# Fitting a nanobody to a YbjN domain-containing protein

A site that places hydrophobic strand surface beside an acidic loop asks two things of a binder. It must cover valines and phenylalanines closely enough to displace water, while leaving nearby aspartates and exposed backbone with polar partners. The target here, a YbjN domain-containing protein from Oxalobacteraceae, poses this problem to a 117-residue nanobody. All structures and outcomes below come from computational prediction, and none is an experimental measurement.

Target sequence: MDANLFTQSETNGLQMRDVSLFDDGSGGSCTLHVQTSPFQAQVVFFFDDPSLSAFVEQLKGLENTLEGQARLGNTYEDPYIRFVGNGMGHVIVDGVLQVSGDHMQRLEFEFRTDQTALGPFIQGLLEVAESNKL

Starting nanobody: DVQLVESGGGVVQPGGSLRLSCVASGYSGIFAIMGWYRQAPGKEREKVAHITDEGYTAYADSAKGRFTISRDESKNTVYLQMNSLRPEDTAAYYCRASTQIGAIEYWGQGTLVTVSS

Residues are numbered sequentially along each chain, without an antibody numbering scheme. In the starting model, the binder's CDR1 rests on target V44 and F46, and CDR2 meets the loop carrying target F22 and D23. CDR3 makes backbone hydrogen bonds to target Q42 and V44 and packs against target V99.

Substitutions are always in the binder. Each candidate is compared with the parent, the best design up to that point.

## Candidate 1: Y56W

Y56W is disfavored by the calculation. In the parent, this CDR2 tyrosine packs against target F22, but with tryptophan the complex has no reliable predicted arrangement. The larger indole may fit poorly beside the loop, although there are no new contacts to test that idea against. The starting design remains the parent.

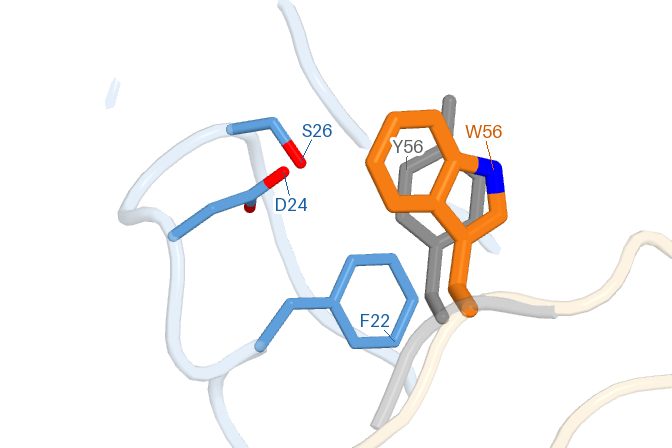
Y56W near target F22, D24 and S26, with the old side chain gray, the new one orange and target residues blue. Throughout, dashed lines are the polar contacts of just the one model drawn; the discussion ignores those that don't recur across predictions.

## Candidate 2: T57Y

The calculation strongly favors T57Y. Threonine at this CDR2 position holds target D23 through a hydrogen bond between the two backbones. Tyrosine keeps that bond and also packs against D23. The ring plausibly adds buried surface and shelters an existing polar contact from water. This candidate becomes the parent.

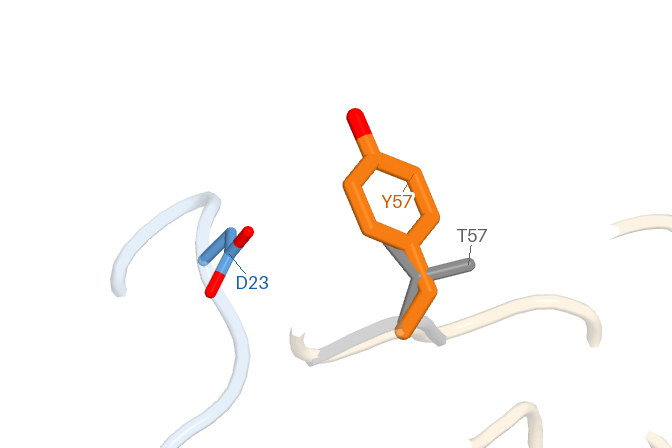
T57Y beside target D23.

## Candidate 3: H50M

H50M leaves the calculated standing about unchanged. The histidine, in CDR2, only grazes target S20 and S29, whereas the flexible methionine packs against S20 and F22. Elsewhere, binder I33 loses its contact with target F46, so one gain in packing may be offset by a loss. The substitution is not kept.

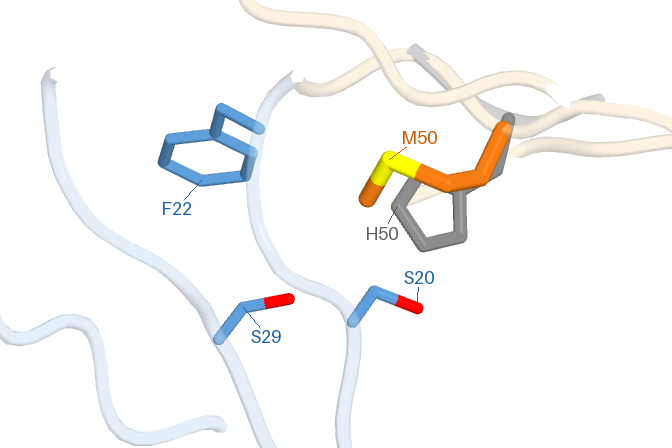
H50M with target S20, F22 and S29.

## Candidate 4: T99V

With T99V, the calculation shows no real preference. Threonine and valine have similar shapes, and at this CDR3 position each hardly reaches target V44. Binder K47 gains a salt bridge to target D18, and binder E105 no longer sits close to that like charge. These shifts look helpful but bring no clear benefit, and the parent stays.

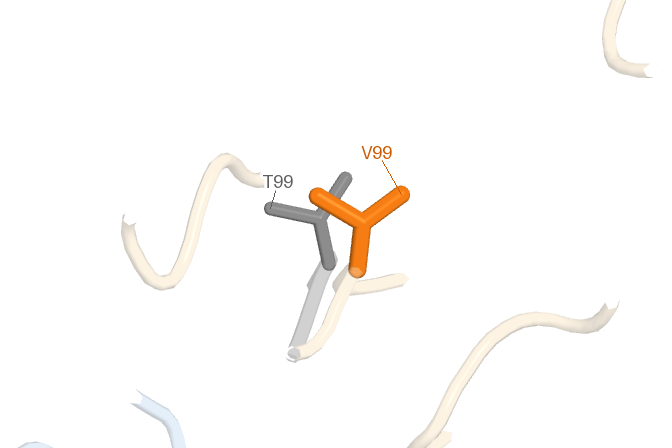
T99V, with no target residue near enough to be drawn.

## Candidate 5: Y57K+A58K

Y57K+A58K is strongly disfavored by the calculation. In CDR2, K57 retains the backbone bond to target D23 but gives up the tyrosine's packing. K58 replaces a marginal alanine contact with a salt bridge to D23 and a hydrogen bond to target N132.

Exposed charge pairs often repay little of the cost of shedding water, so they may not make up for the missing ring. The two effects cannot be separated here, and neither lysine is kept.

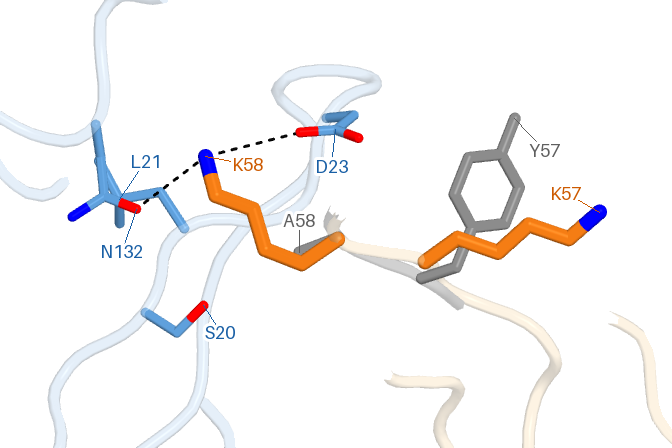
Y57K+A58K among target S20, L21, D23 and N132.

## Candidate 6: A32S

The calculation weighs heavily against A32S. The parent's CDR1 alanine packs against target V44 and F46, while the serine variant cannot be placed on the target with confidence. A likely reason is that a hydroxyl on this hydrophobic patch would lose water without finding a hydrogen-bond partner. Alanine stays.

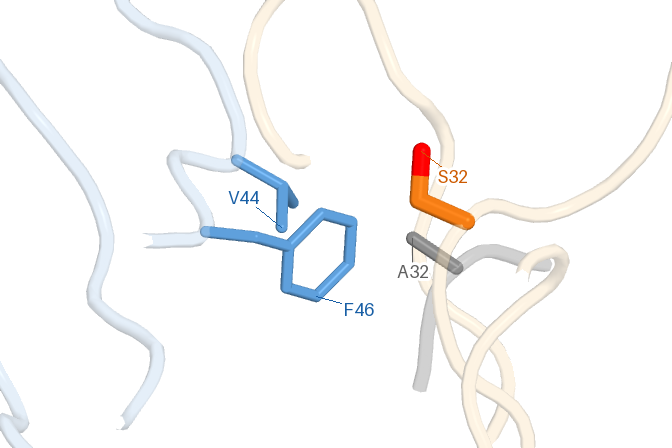
A32S facing target V44 and F46.

## Candidate 7: I101T

I101T is also strongly disfavored. Isoleucine in CDR3 packs against target V99, and with threonine the model no longer settles on a dependable complex. Threonine keeps the branched shape but is shorter and polar, which suggests that this spot needs hydrophobic bulk. The parent is unchanged.

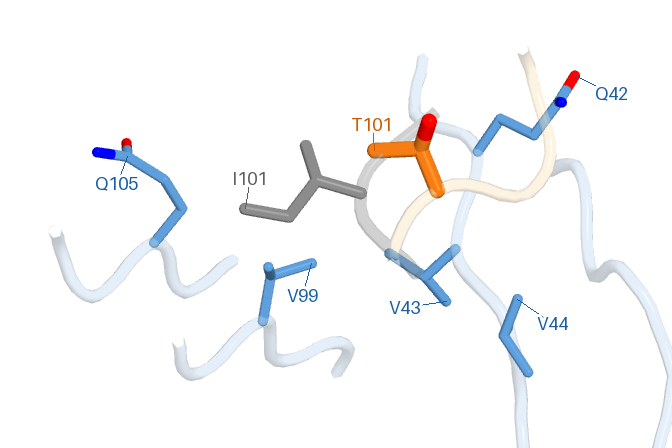
I101T with target Q42, V43, V44, V99 and Q105.

## Candidate 8: A58S+Q100Y

For A58S+Q100Y, the calculation is sharply unfavorable. In the parent, A58 lightly brushes target S20, L21 and D23, while Q100 in CDR3 pairs its backbone with target V44 and packs against V44 and V99. The variant yields no trustworthy pose. A bulky ring could disturb the backbone pairing, but the serine cannot be ruled out as a cause. Both are dropped.

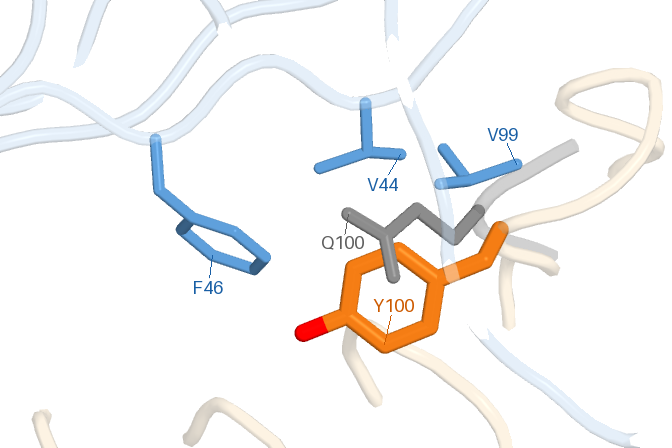
Q100Y near target V44, F46 and V99, with the variant laid onto the earlier design's pose.

## Candidate 9: Q100L

Q100L is disfavored by a wide margin. Leucine preserves both the backbone bond to target V44 and the packing against V44 and V99, and binder E105 even loses its close approach to target D18. These contacts do not explain the result. Glutamine stays, a reminder that hydrophobic neighbors do not guarantee that a hydrophobic substitution will help.

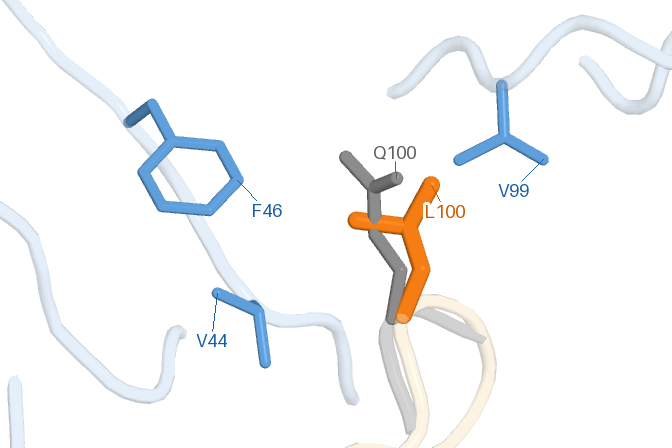
Q100L beside target V44, F46 and V99.

## Candidate 10: Y56R

Y56R is favored by the calculation. The tyrosine packs against target F22 and S26 in the current parent. Arginine maintains the F22 contact and donates a hydrogen bond to the backbone of S26. Its long chain can lie against a ring while its charged tip reaches polar groups, a combination that probably suits this acidic loop. This candidate is the new parent.

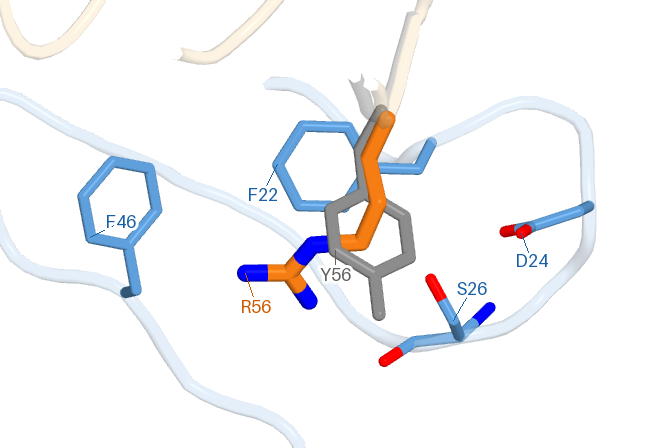
Y56R with target F22, D24, S26 and F46.

## Candidate 11: A58N

The calculation is essentially indifferent to A58N. Alanine only skims the target from S20 to D23, whereas asparagine hydrogen-bonds to D23 and the backbone of L21. Binder K47 also gains a bond to target S20. The new bonds may simply replace those the same groups made with water, and the parent keeps alanine.

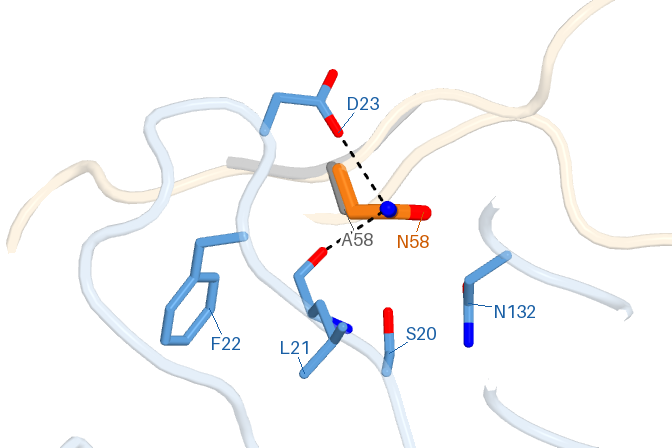
A58N among target S20, L21, F22, D23 and N132.

## Candidate 12: H50M

On the parent that now carries R56, H50M is neither favored nor disfavored. Methionine again packs against target S20 and F22, replacing histidine's faint contacts with those residues and S29. No contact is lost elsewhere this time, so the added packing seems worth little by itself. The parent stands.

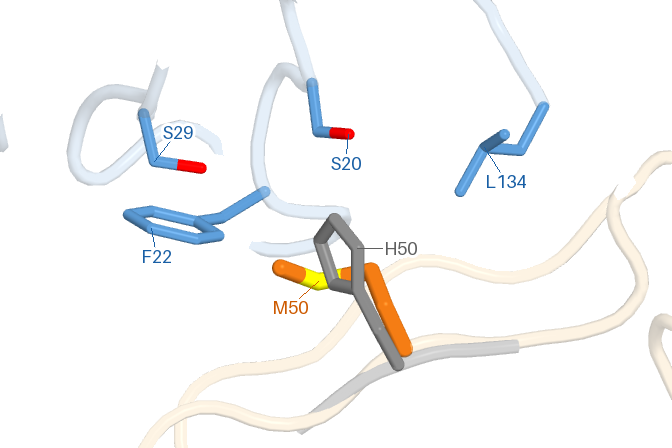
H50M with target S20, F22, S29 and L134.

## Candidate 13: T99V

T99V, made on this same parent, has little effect on the calculation. Either side chain remains at the fringe of target V44, although neighboring binder Q100 gains a hydrogen bond to the V44 backbone. Position 99 appears too peripheral for the exchange of a hydroxyl for a methyl to matter, and threonine is retained.

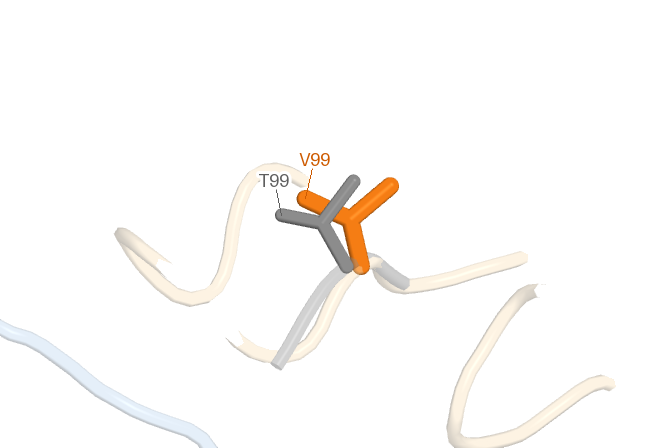
T99V, with no target residue close enough to appear.

## Candidate 14: H50M+Y59L

The calculation favors H50M+Y59L. M50 packs against target S20 and F22, which histidine scarcely reached. In the same CDR, L59 keeps the backbone hydrogen bond that tyrosine made to target D23. In the binder's framework, Y37 gains a hydrogen bond to target D18, and K47 gains one to S20.

Because H50M alone made no difference on this parent, the gain seems to require Y59L, either by itself or together with methionine. The smaller leucine may let the framework settle against the loop. Both substitutions are carried forward.

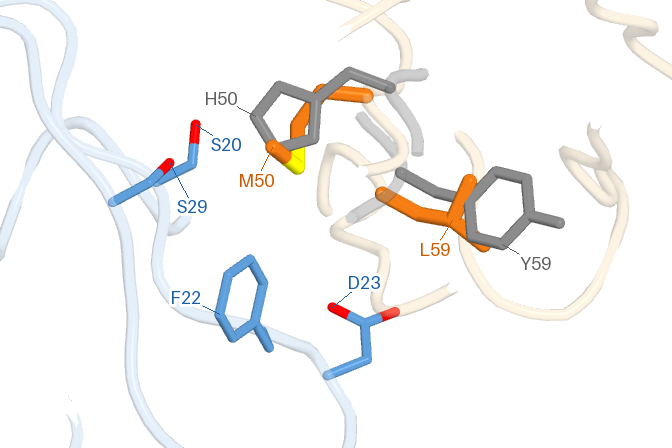
H50M+Y59L with target S20, F22, D23 and S29.

## Candidate 15: A32V

A32V comes out about level with the parent. Alanine now packs only against target V44, and valine reaches F46 as well. Taken with the serine result, this suggests that nonpolar character matters more at position 32 than a little extra size. The parent keeps alanine.

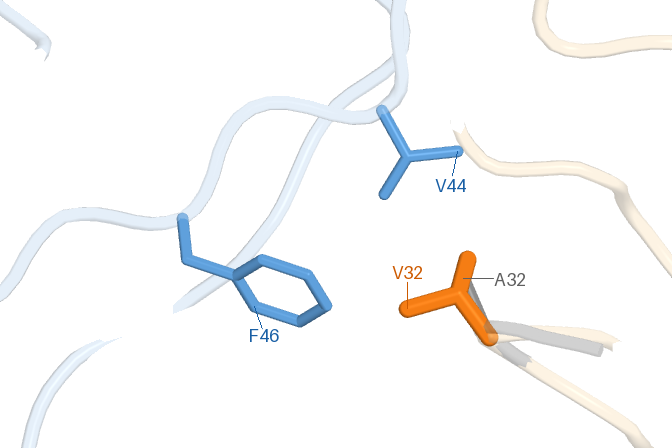
A32V facing target V44 and F46.

## Candidate 16: A103L

A103L is heavily disfavored by the calculation. The CDR3 alanine fits against target T31, Q42 and V43. Leucine additionally touches target H33 and V44, but binder G102 loses a hydrogen bond from its backbone to Q42. The larger side chain probably nudges CDR3 out of its close fit along the strand, so alanine stays.

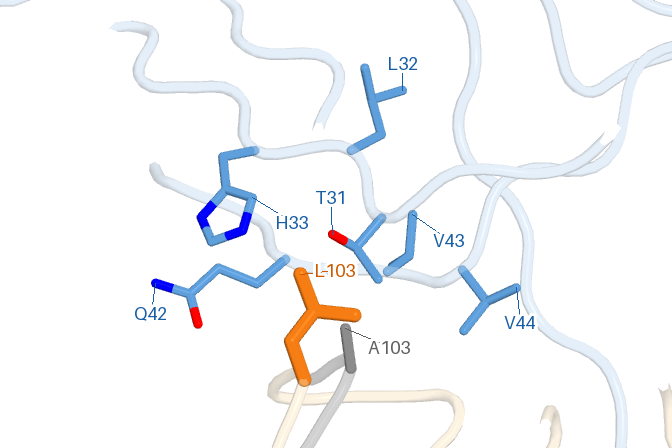
A103L among target T31, L32, H33, Q42, V43 and V44.

## Candidate 17: R56Q

The calculation disfavors R56Q. Both side chains pack against target F22, and arginine's earlier bond to S26 is not seen in this parent, so the direct contacts leave the difference unexplained. Losing a positive charge near an acidic loop is one possible cause. Arginine is retained.

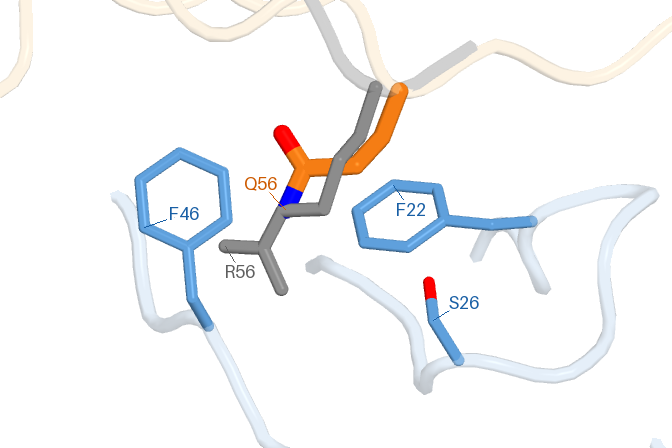
R56Q near target F22, S26 and F46.

## Candidate 18: R56I+E105A

R56I+E105A is strongly disfavored. In the parent, R56 packs against target F22, while E105 in CDR3 forms a salt bridge with target R17 despite lying near the like charge of D18. The variant has no credible predicted placement. Losing the arginine, the salt bridge or both could be responsible, and neither substitution is kept.

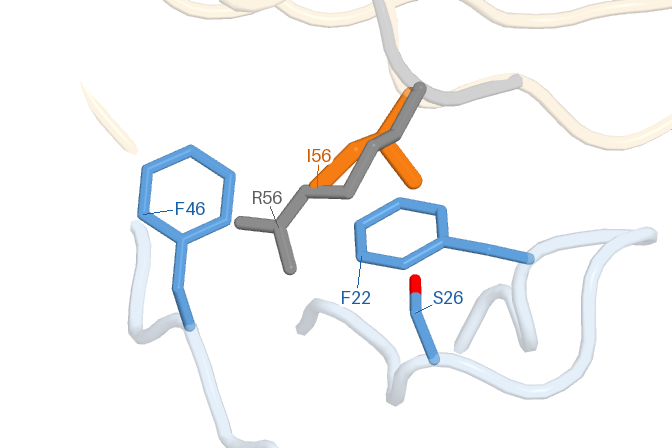
R56I near target F22, S26 and F46, with the variant laid onto the earlier design's pose.

## The resulting design

The best design overall is candidate 14, which carries H50M+Y56R+T57Y+Y59L, all in CDR2. The calculation favors it strongly over the starting nanobody and predicts its interface with confidence.

Final sequence: DVQLVESGGGVVQPGGSLRLSCVASGYSGIFAIMGWYRQAPGKEREKVAMITDEGRYALADSAKGRFTISRDESKNTVYLQMNSLRPEDTAAYYCRASTQIGAIEYWGQGTLVTVSS

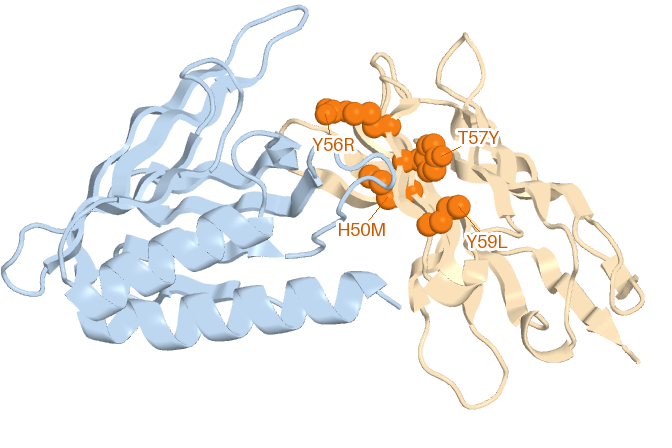
The whole final complex, with the target pale blue, the binder pale orange and the side chains that differ from the start as orange spheres.

## What this target wants from a binder

Along the target's strands, the predictions favor a close, largely nonpolar fit. Binder position 32 suits alanine or valine against target V44, and position 101 suits isoleucine against target V99. Q100 and G102 pair with the target's backbone, with a small alanine at 103 beside them. The calculation disfavors hydroxyls at 32 and 101, and leucine at 100 or 103.

At the target's acidic loop, the predictions favor tyrosine at binder position 57 against D23, arginine at 56 against F22, and methionine at 50 together with leucine at 59. Tryptophan or glutamine at 56 and paired lysines at 57 and 58 are best avoided. The final model also has binder Y37, K47 and R96 engaging target D18, and E105 paired with target R17, though their individual contributions are untested.

Extra contacts alone do not reliably improve predicted binding. The favored designs cover the hydrophobic patches while preserving the backbone hydrogen bonds to target D23, Q42 and V44.